# Substitutions in a minibinder against the terminase small subunit

The target was the terminase small subunit, a viral DNA-packaging protein. Its binding site lay on a helical surface.

Target sequence: MSEVTIEQLEDQRKSEQNVVDRRDAALRLANNRDFKKLILEGFCGTEAARYVQESGDPMLSPEARQDALNMAQASGHLKRFLSYTVLFGNTSARTVKELDEALDEARGEEGAE

Starting minibinder, 78 residues: SEATEEAIGSLKNLLESEINPAAVEIILDYVLDILRANGIDDEEAIELLEDLYDNVDDMTPEEVRDKLREIIEVLKGL

A model of the two together, with the target as the first chain:
């Protein structure tokens, strides 16, 4: 078993906190009225549905149909990105709590000597 | 299935975390998308997910956790 130093724990905590900060940014965006309406409800909802219809419209050129399909797919990728950003942030938040406990123990032991 | 397993994992992630309505909405919207895209149209599961999605802003954290646990059990039965 290897010994983990206070410095290693602090470095890991900084890395995990960066992942948490990304989650918090995503949640601030999700709570923003304009982002909800324009992006989540608009681009990822109503517009995505319209683009799906356009991708199958025989009155459009093959290139226009492909472009519509690409737009609809982009909305799916965006929703997936936001979801994983939150999921990873949630996991890292638990790790930060564990690291804080380990740091408190390690610092207390060092001080008691 | 892979889709059902991913859905369950995502819901457990929410359950193991501090309840935030925005996080719930983002993840439920994604979960509904992946279930539907993979032909998983179990009426009970979909109705529970949609109900939680529509009402999370008006629910207490405990109510959200209870609903998440219910949905997970239904999905495990699929």
């Amino acid at each position: 078993m290897s010994e983990v130093t206070i410095e290693q724990l602090e470095d890991q905590r900084k890395s995990e906190q960066n992942v948490v900060d990304r989650r918090d940014a995503a949640l601030r965006l999700a709570n923003n009225r304009d982002f909800k309406k324009l992006i989540l409800e608009g681009f990822c909802g109503t517009e995505a549905a319209r683009y799906v219809q356009e991708s199958g419209d025989p009155m459009l050129s093959p290139e226009a149909r492909q472009d519509a399909l690409n737009m609809a797919q982009a909305s799916g990728h965006l929703k997936r990105f936001l979801s994983y950003t939150v999921l990873f942030g949630n996991t890292s938040a638990r790790t930060v709590k564990e690291l804080d406990e380990a740091l408190d123990e390690a610092r207390g032991e060092e001080g008691a000597e | 299935s892979e889709a059902t397993e991913e859905a369950i994992g995502s819901l457990k992630n929410l359950l193991e975390s501090e309840i935030n309505p925005a996080a719930v909405e983002i993840i439920l919207d994604y979960v509904l998308d992946i279930l539907r895209a993979n032909g998983i149209d179990d009426e009970e599961a979909i109705e529970l997910l949609e109900d939680l999605y529509d009402n999370v802003d008006d629910m207490t954290p405990e109510e959200v956790r209870d609903k998440l646990r219910e949905i997970i059990e239904v999905l495990k039965g699929l």

The site included nonpolar target residues (Leu27, Ala30, Leu82, Val86, Leu87), polar ones (Ser83, Tyr84, Asn90, Thr91) and basic ones (Lys79, Arg80, Arg94). The binder faced it with helices 1 and 2 and their connecting loop.

All structures and binding outcomes were computed, and none was measured. Each candidate was made from, and compared with, the best design so far, called the parent. Substitutions always refer to the binder.

## 1. Glu16Ile and Ile26Val

With Glu16Ile and Ile26Val, predicted binding fell sharply. Position 16 in helix 1 lost its salt bridge to target Arg94. In helix 2, Ile26 had rested against target Ala30, Leu82, Ser83 and Val86, whereas the shorter valine kept only Ser83. Either loss could have contributed.

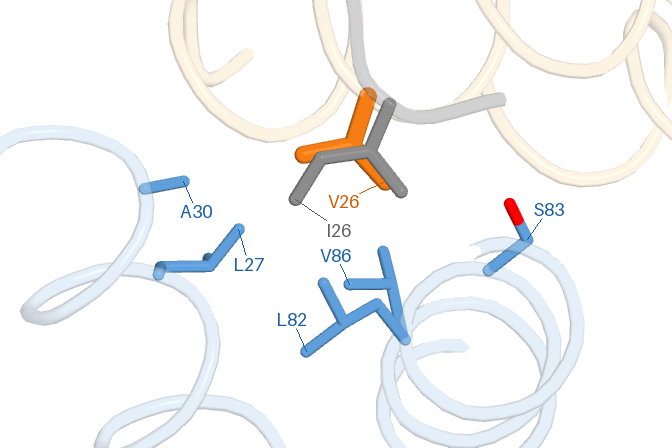
Ile26Val, with the old side chain gray, the new one orange, and target Leu27, Ala30, Leu82, Ser83 and Val86 blue. Here and below, any dashes link polar atoms that lie close in one sampled model; only those that persist from model to model count as bonds in the text.

## 2. Leu14Tyr and Ala22Leu

Leu14Tyr and Ala22Leu greatly reduced modelled target engagement. Binder Leu14 in helix 1 had only grazed target Asn90, and Ala22 in helix 2 had lightly touched target Leu27, Ala30 and Asn31. The bulkier candidate could not be placed reliably, leaving the cause unresolved.

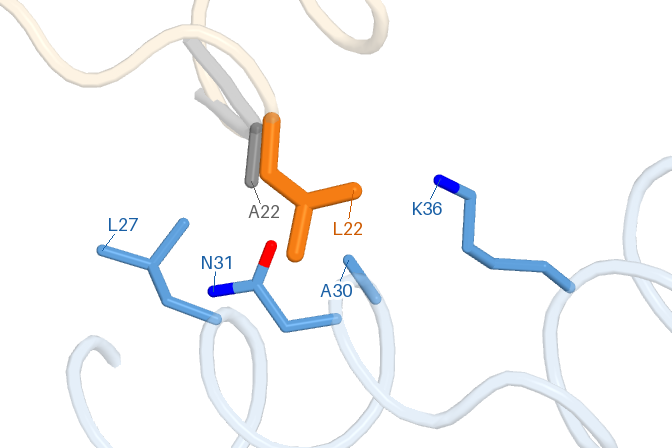
Ala22Leu overlaid on the parent's pose, near target Leu27, Ala30 and Asn31.

## 3. Leu14Phe and Ala23Lys

As for Leu14Phe and Ala23Lys, the binder was predicted to bind far worse. Its small Ala23 in helix 2 had lain beside target Leu27 and Val86, a nonpolar setting that may suit lysine poorly. No dependable pose emerged to support that inference.

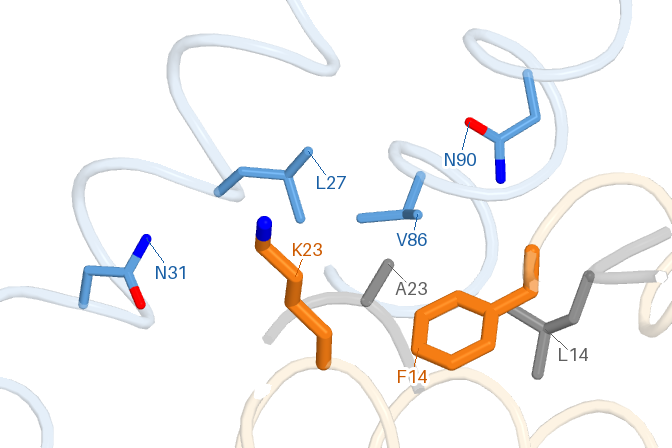
Ala23Lys and Leu14Phe with target Leu27, Asn31, Val86 and Asn90.

## 4. Ser10Ile and Asn20His

When Ser10Ile and Asn20His were made, computed binding went down. Isoleucine in helix 1 lay against target Leu87, as serine had, while histidine in the loop firmed up a marginal contact with target Leu27. These contacts did not explain the decline.

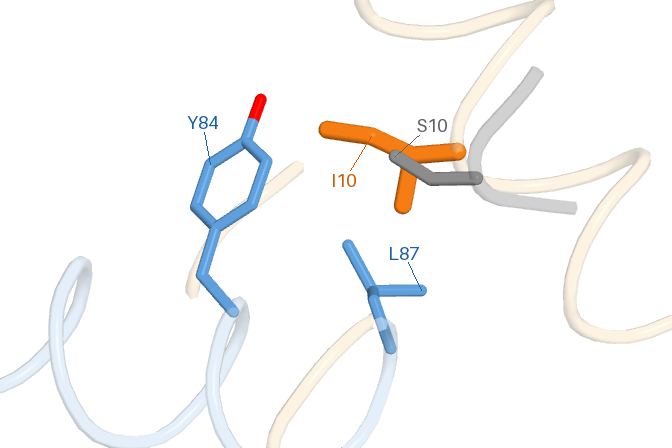
Ser10Ile beside target Tyr84 and Leu87.

## 5. Asn13Met and Ile26Met

The predicted effect of Asn13Met and Ile26Met was a large loss of engagement. Asn13 in helix 1 had hydrogen-bonded to target Asn90, Thr91 and the Leu87 backbone, a network methionine cannot reproduce. Binder position 26 also lost its branched shape. The candidate's placement was uncertain.

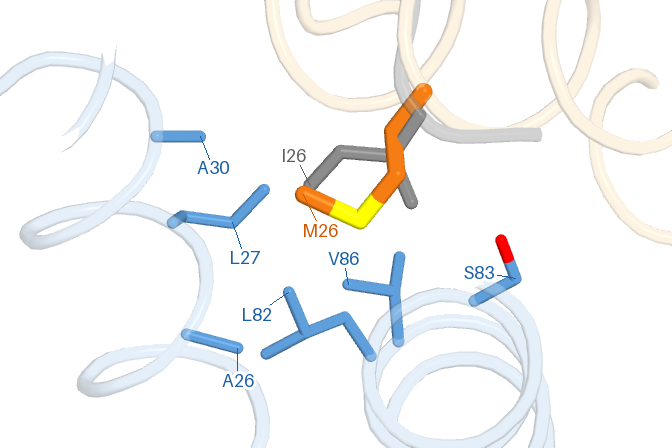
Ile26Met among target Ala30, Leu82, Ser83 and Val86.

## 6. Ala23Gln and Asp29Asn

Given Ala23Gln and Asp29Asn, the binder ended up with weaker predicted binding. Glutamine gained packing against target Leu27 and Val86 and a hydrogen bond to Asn90. However, neutralizing Asp29 in helix 2 removed a salt bridge to target Lys79, and some contacts elsewhere disappeared, perhaps outweighing the gains.

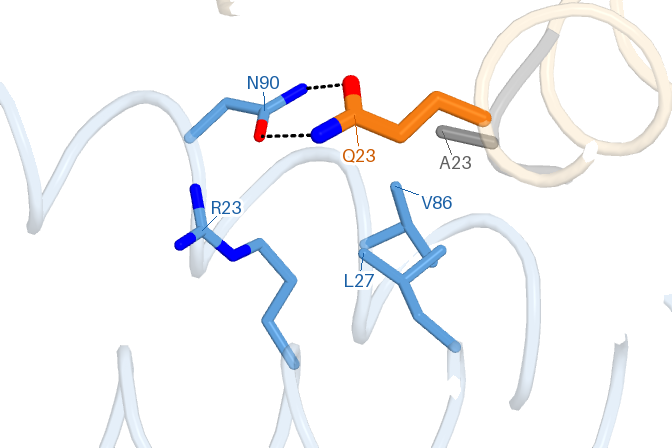
Ala23Gln with target Arg23, Leu27, Val86 and Asn90.

## 7. Ile27Tyr and Tyr30Gly

With Ile27Tyr and Tyr30Gly, modelled binding dropped steeply. In helix 2, Ile27 had covered target Val86 and Leu87, and Tyr30 had leaned on target Arg80 and Ser83. No trustworthy pose resulted. Tyrosine may have crowded the nonpolar patch, or glycine may have destabilized the helix.

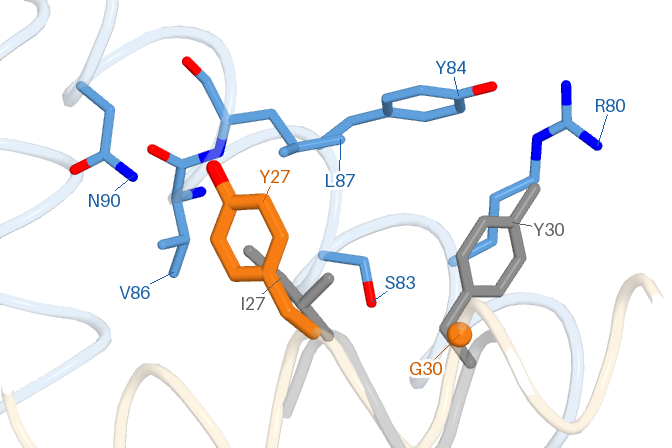
Ile27Tyr and Tyr30Gly overlaid on the parent's pose, near target Arg80, Ser83, Val86 and Leu87.

## 8. Asn20His and Tyr30Asp

Asn20His and Tyr30Asp improved predicted engagement, and both were carried forward. Aspartate preserved the packing against target Arg80 and Ser83, adding a salt bridge to the former and a hydrogen bond to the latter. Binder His20 settled against target Leu27, while binder Glu6 switched from target Tyr84 to Arg80.

Charge complementarity was a plausible source of the gain, since His20 had also appeared in the less favorable candidate 4, but neither substitution was tested alone.

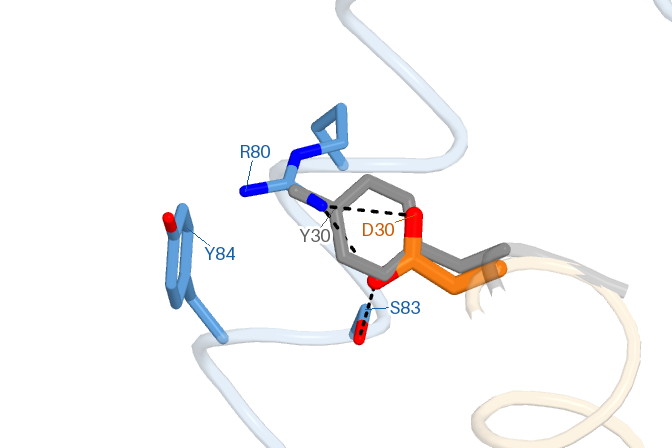
Tyr30Asp with target Arg80, Ser83 and Tyr84.

## 9. Asn13Ser and Glu16Met

As for Asn13Ser and Glu16Met, the candidate was expected to bind far worse than its new parent. The shorter serine kept a hydrogen bond to target Asn90 but lost Leu87 and Thr91. Methionine still lay along target Arg94, without the charge needed for a salt bridge.

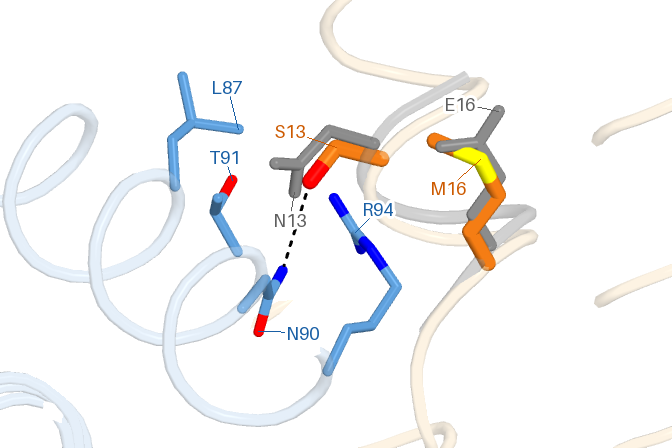
Asn13Ser and Glu16Met with target Leu87, Asn90, Thr91 and Arg94.

## 10. Asn13Ala and Leu14His

After Asn13Ala and Leu14His, computed binding fell markedly. Alanine lacked the amide that had bonded to target Leu87, Asn90 and Thr91, while histidine replaced a leucine with little target contact. Without a reliable pose, neither residue's new contacts could be assessed.

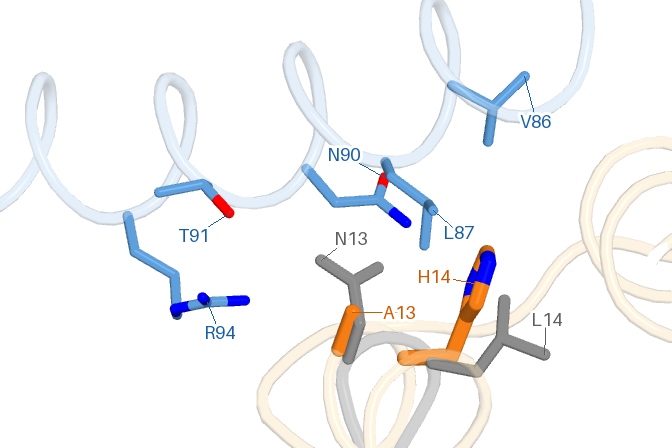
Asn13Ala and Leu14His overlaid on the parent's pose, near target Leu87, Asn90 and Thr91.

## 11. Ser10Ala and Ala22Gly

Ser10Ala and Ala22Gly strongly reduced predicted engagement. Binder position 10 skimmed target Leu87 both before and after, and position 22 lost only a faint contact with target Ala30. Such small changes did not account for the result, although glycine may have loosened helix 2.

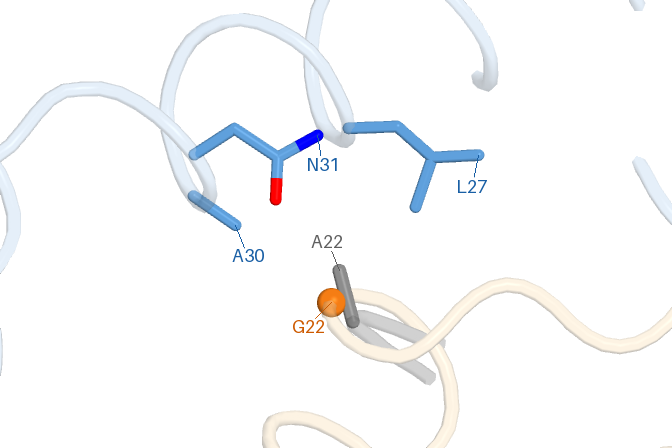
Ala22Gly beside target Leu27, Ala30 and Asn31.

## 12. Glu6Gln and Asn13Ile

With Glu6Gln and Asn13Ile, the binder ended up binding far worse in the model. Position 6 in helix 1 lost its salt bridge to target Arg80. Isoleucine retained packing against target Leu87 but none of asparagine's hydrogen bonds, suggesting that nonpolar contact alone was insufficient there.

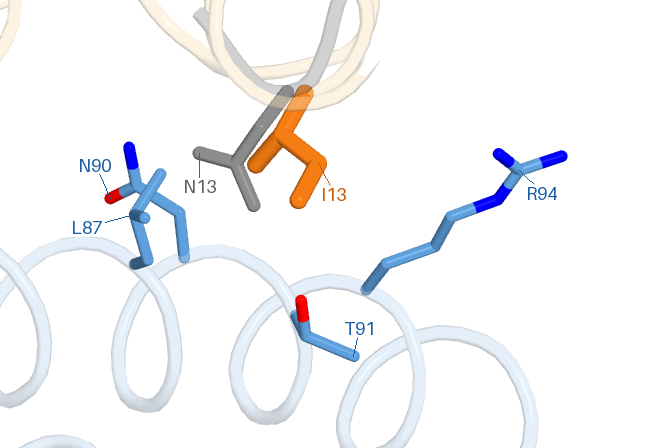
Asn13Ile with target Leu87, Asn90, Thr91 and Arg94.

## 13. Leu14Val and Glu16His

When Leu14Val and Glu16His were introduced, predicted binding declined. Valine, like leucine, hardly reached target Asn90. The clearer change was at target Arg94, where glutamate's packing and salt bridge gave way to a glancing contact from histidine.

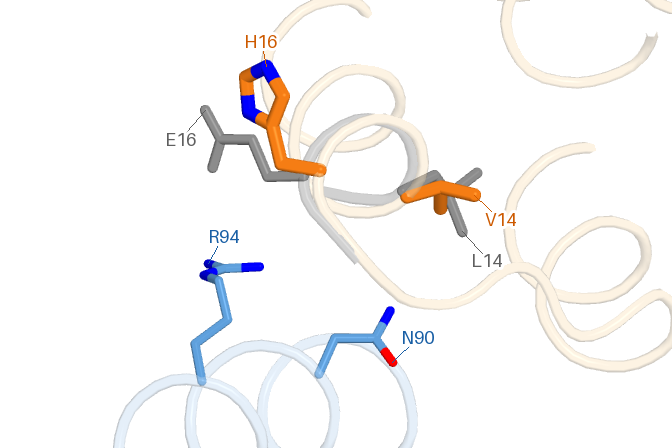
Glu16His and Leu14Val beside target Asn90 and Arg94.

## 14. Ser17Leu and Ala22Val

The computed effect of Ser17Leu and Ala22Val was much weaker engagement. Leucine in the loop stayed against target Asn90 but lost serine's hydrogen bond to Arg94. Valine made fuller contact with target Leu27, Ala30 and Asn31, so added packing did not guarantee a better result.

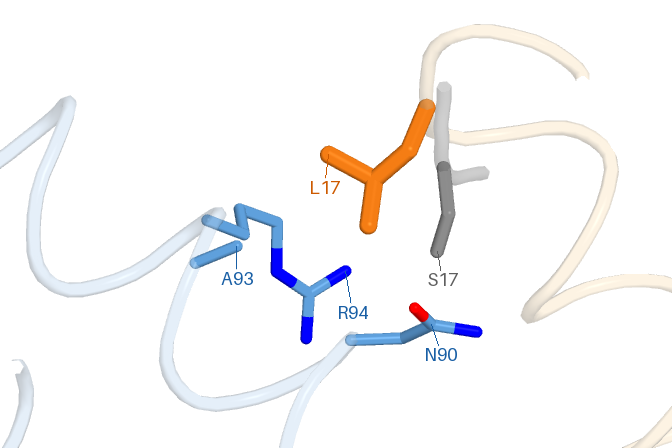
Ser17Leu with target Asn90, Ala93 and Arg94.

## 15. Glu6Gln and Ser17Trp

As for Glu6Gln and Ser17Trp, predicted binding ended up far poorer. The pair removed the charge that had paired with target Arg80 and the hydroxyl that had bonded to target Arg94. The pose was too uncertain to show whether tryptophan's bulk also mattered.

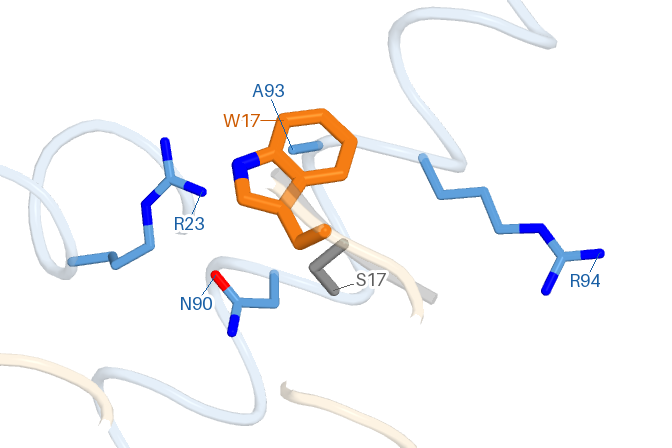
Ser17Trp with target Arg23, Asn90, Ala93 and Arg94.

## 16. Asp29Asn and Asp30Ala

With Asp29Asn and Asp30Ala, modelled binding went down sharply. These adjacent aspartates had formed salt bridges with target Lys79 and Arg80, respectively. Lost attraction to that basic patch was a likely cause, though the candidate could not be positioned with confidence.

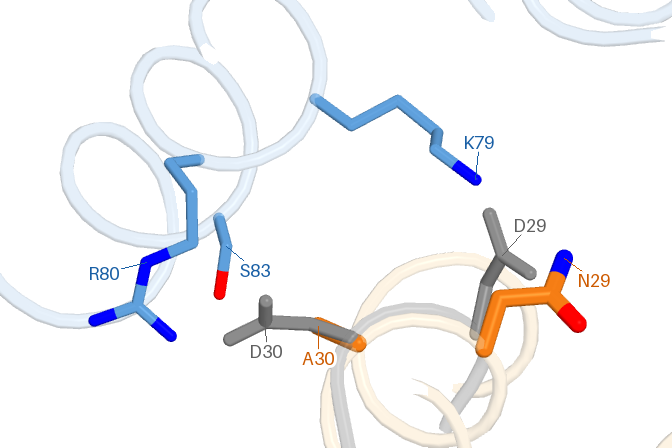
Asp30Ala and Asp29Asn overlaid on the parent's pose, near target Lys79, Arg80 and Ser83.

## 17. Ala23Gly and Ile27Val

Ala23Gly and Ile27Val improved computed engagement, and both were retained. Glycine, like alanine, only brushed target Leu27 and Val86. Valine kept target Val86 and Leu87 but released Ser83.

Elsewhere, binder Glu6 regained its hydrogen bond to target Tyr84, and binder Ser10 and Ile34 came against target Leu87 and Arg80, respectively. The smaller side chains may together have let the helices seat more closely.

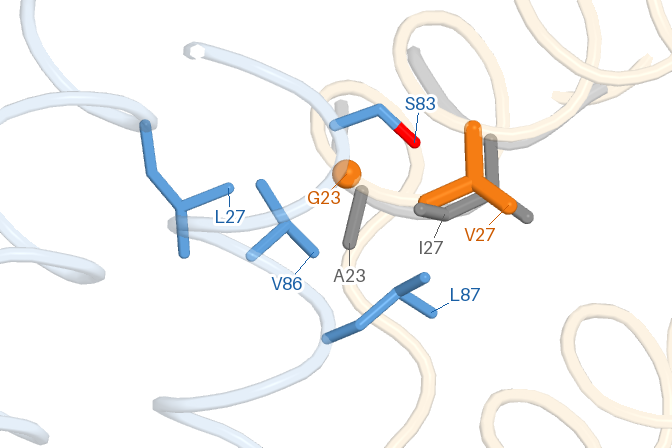
Ile27Val and Ala23Gly with target Leu27, Ser83, Val86 and Leu87.

## 18. Glu6Asp and Asp33Ser

As for Glu6Asp and Asp33Ser, the binder was predicted to bind about as well as before, and the parent was kept. The shorter Asp6 lost the hydrogen bond to target Tyr84. Ser33 in helix 2 replaced a salt bridge to target Lys79 with a hydrogen bond. Both positions appeared to have some latitude.

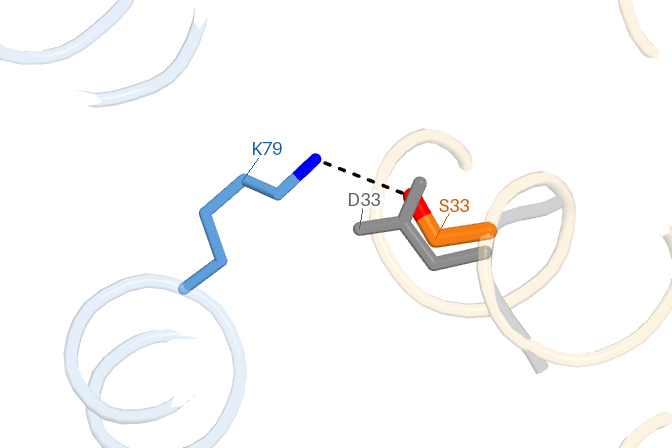
Asp33Ser beside target Lys79.

## Final design and target preferences

Candidate 17 was the best overall. It carried Asn20His, Ala23Gly, Ile27Val and Tyr30Asp, had a confidently modelled interface, and was predicted to bind far better than the starting design.

Final sequence: SEATEEAIGSLKNLLESEIHPAGVEIVLDDVLDILRANGIDDEEAIELLEDLYDNVDDMTPEEVRDKLREIIEVLKGL

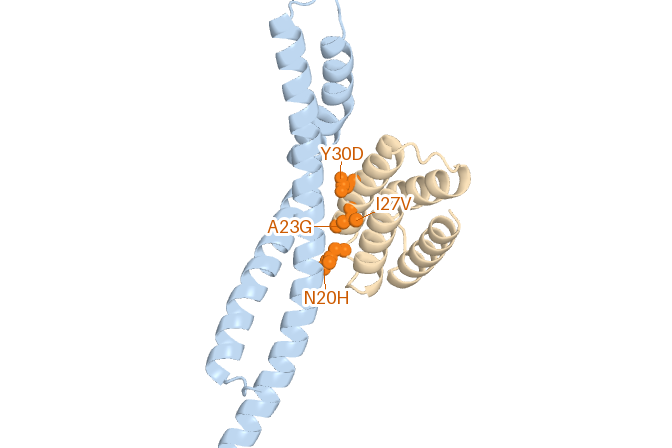
The final complex, with the target pale blue, the binder pale orange and side chains that differ from the start as orange spheres.

The predictions favored a compact nonpolar center flanked by polar and charged contacts. At the center, branched side chains at binder positions 26 (isoleucine) and 27 (valine) covered the patch around target Val86. On one flank, aspartates at binder positions 29 and 30 paired with target Lys79 and Arg80, supported by the more tolerant position 33.

On the other flank, the predictions favored the amide of binder Asn13 for target Asn90, Thr91 and the Leu87 backbone, and the hydroxyl of binder Ser17 for target Arg94. They also favored keeping binder Leu14 and Glu16, although neither was among the final contacts. Near target Leu27, the preferred binder combination was His20, Ala22 and Gly23.

Disfavored changes included replacing Asn13, neutralizing the acids at positions 29 and 30, shortening Ile26, and adding bulk at positions 17, 22, 23 or 27. Because substitutions always came in pairs, these preferences for individual positions remained inferences.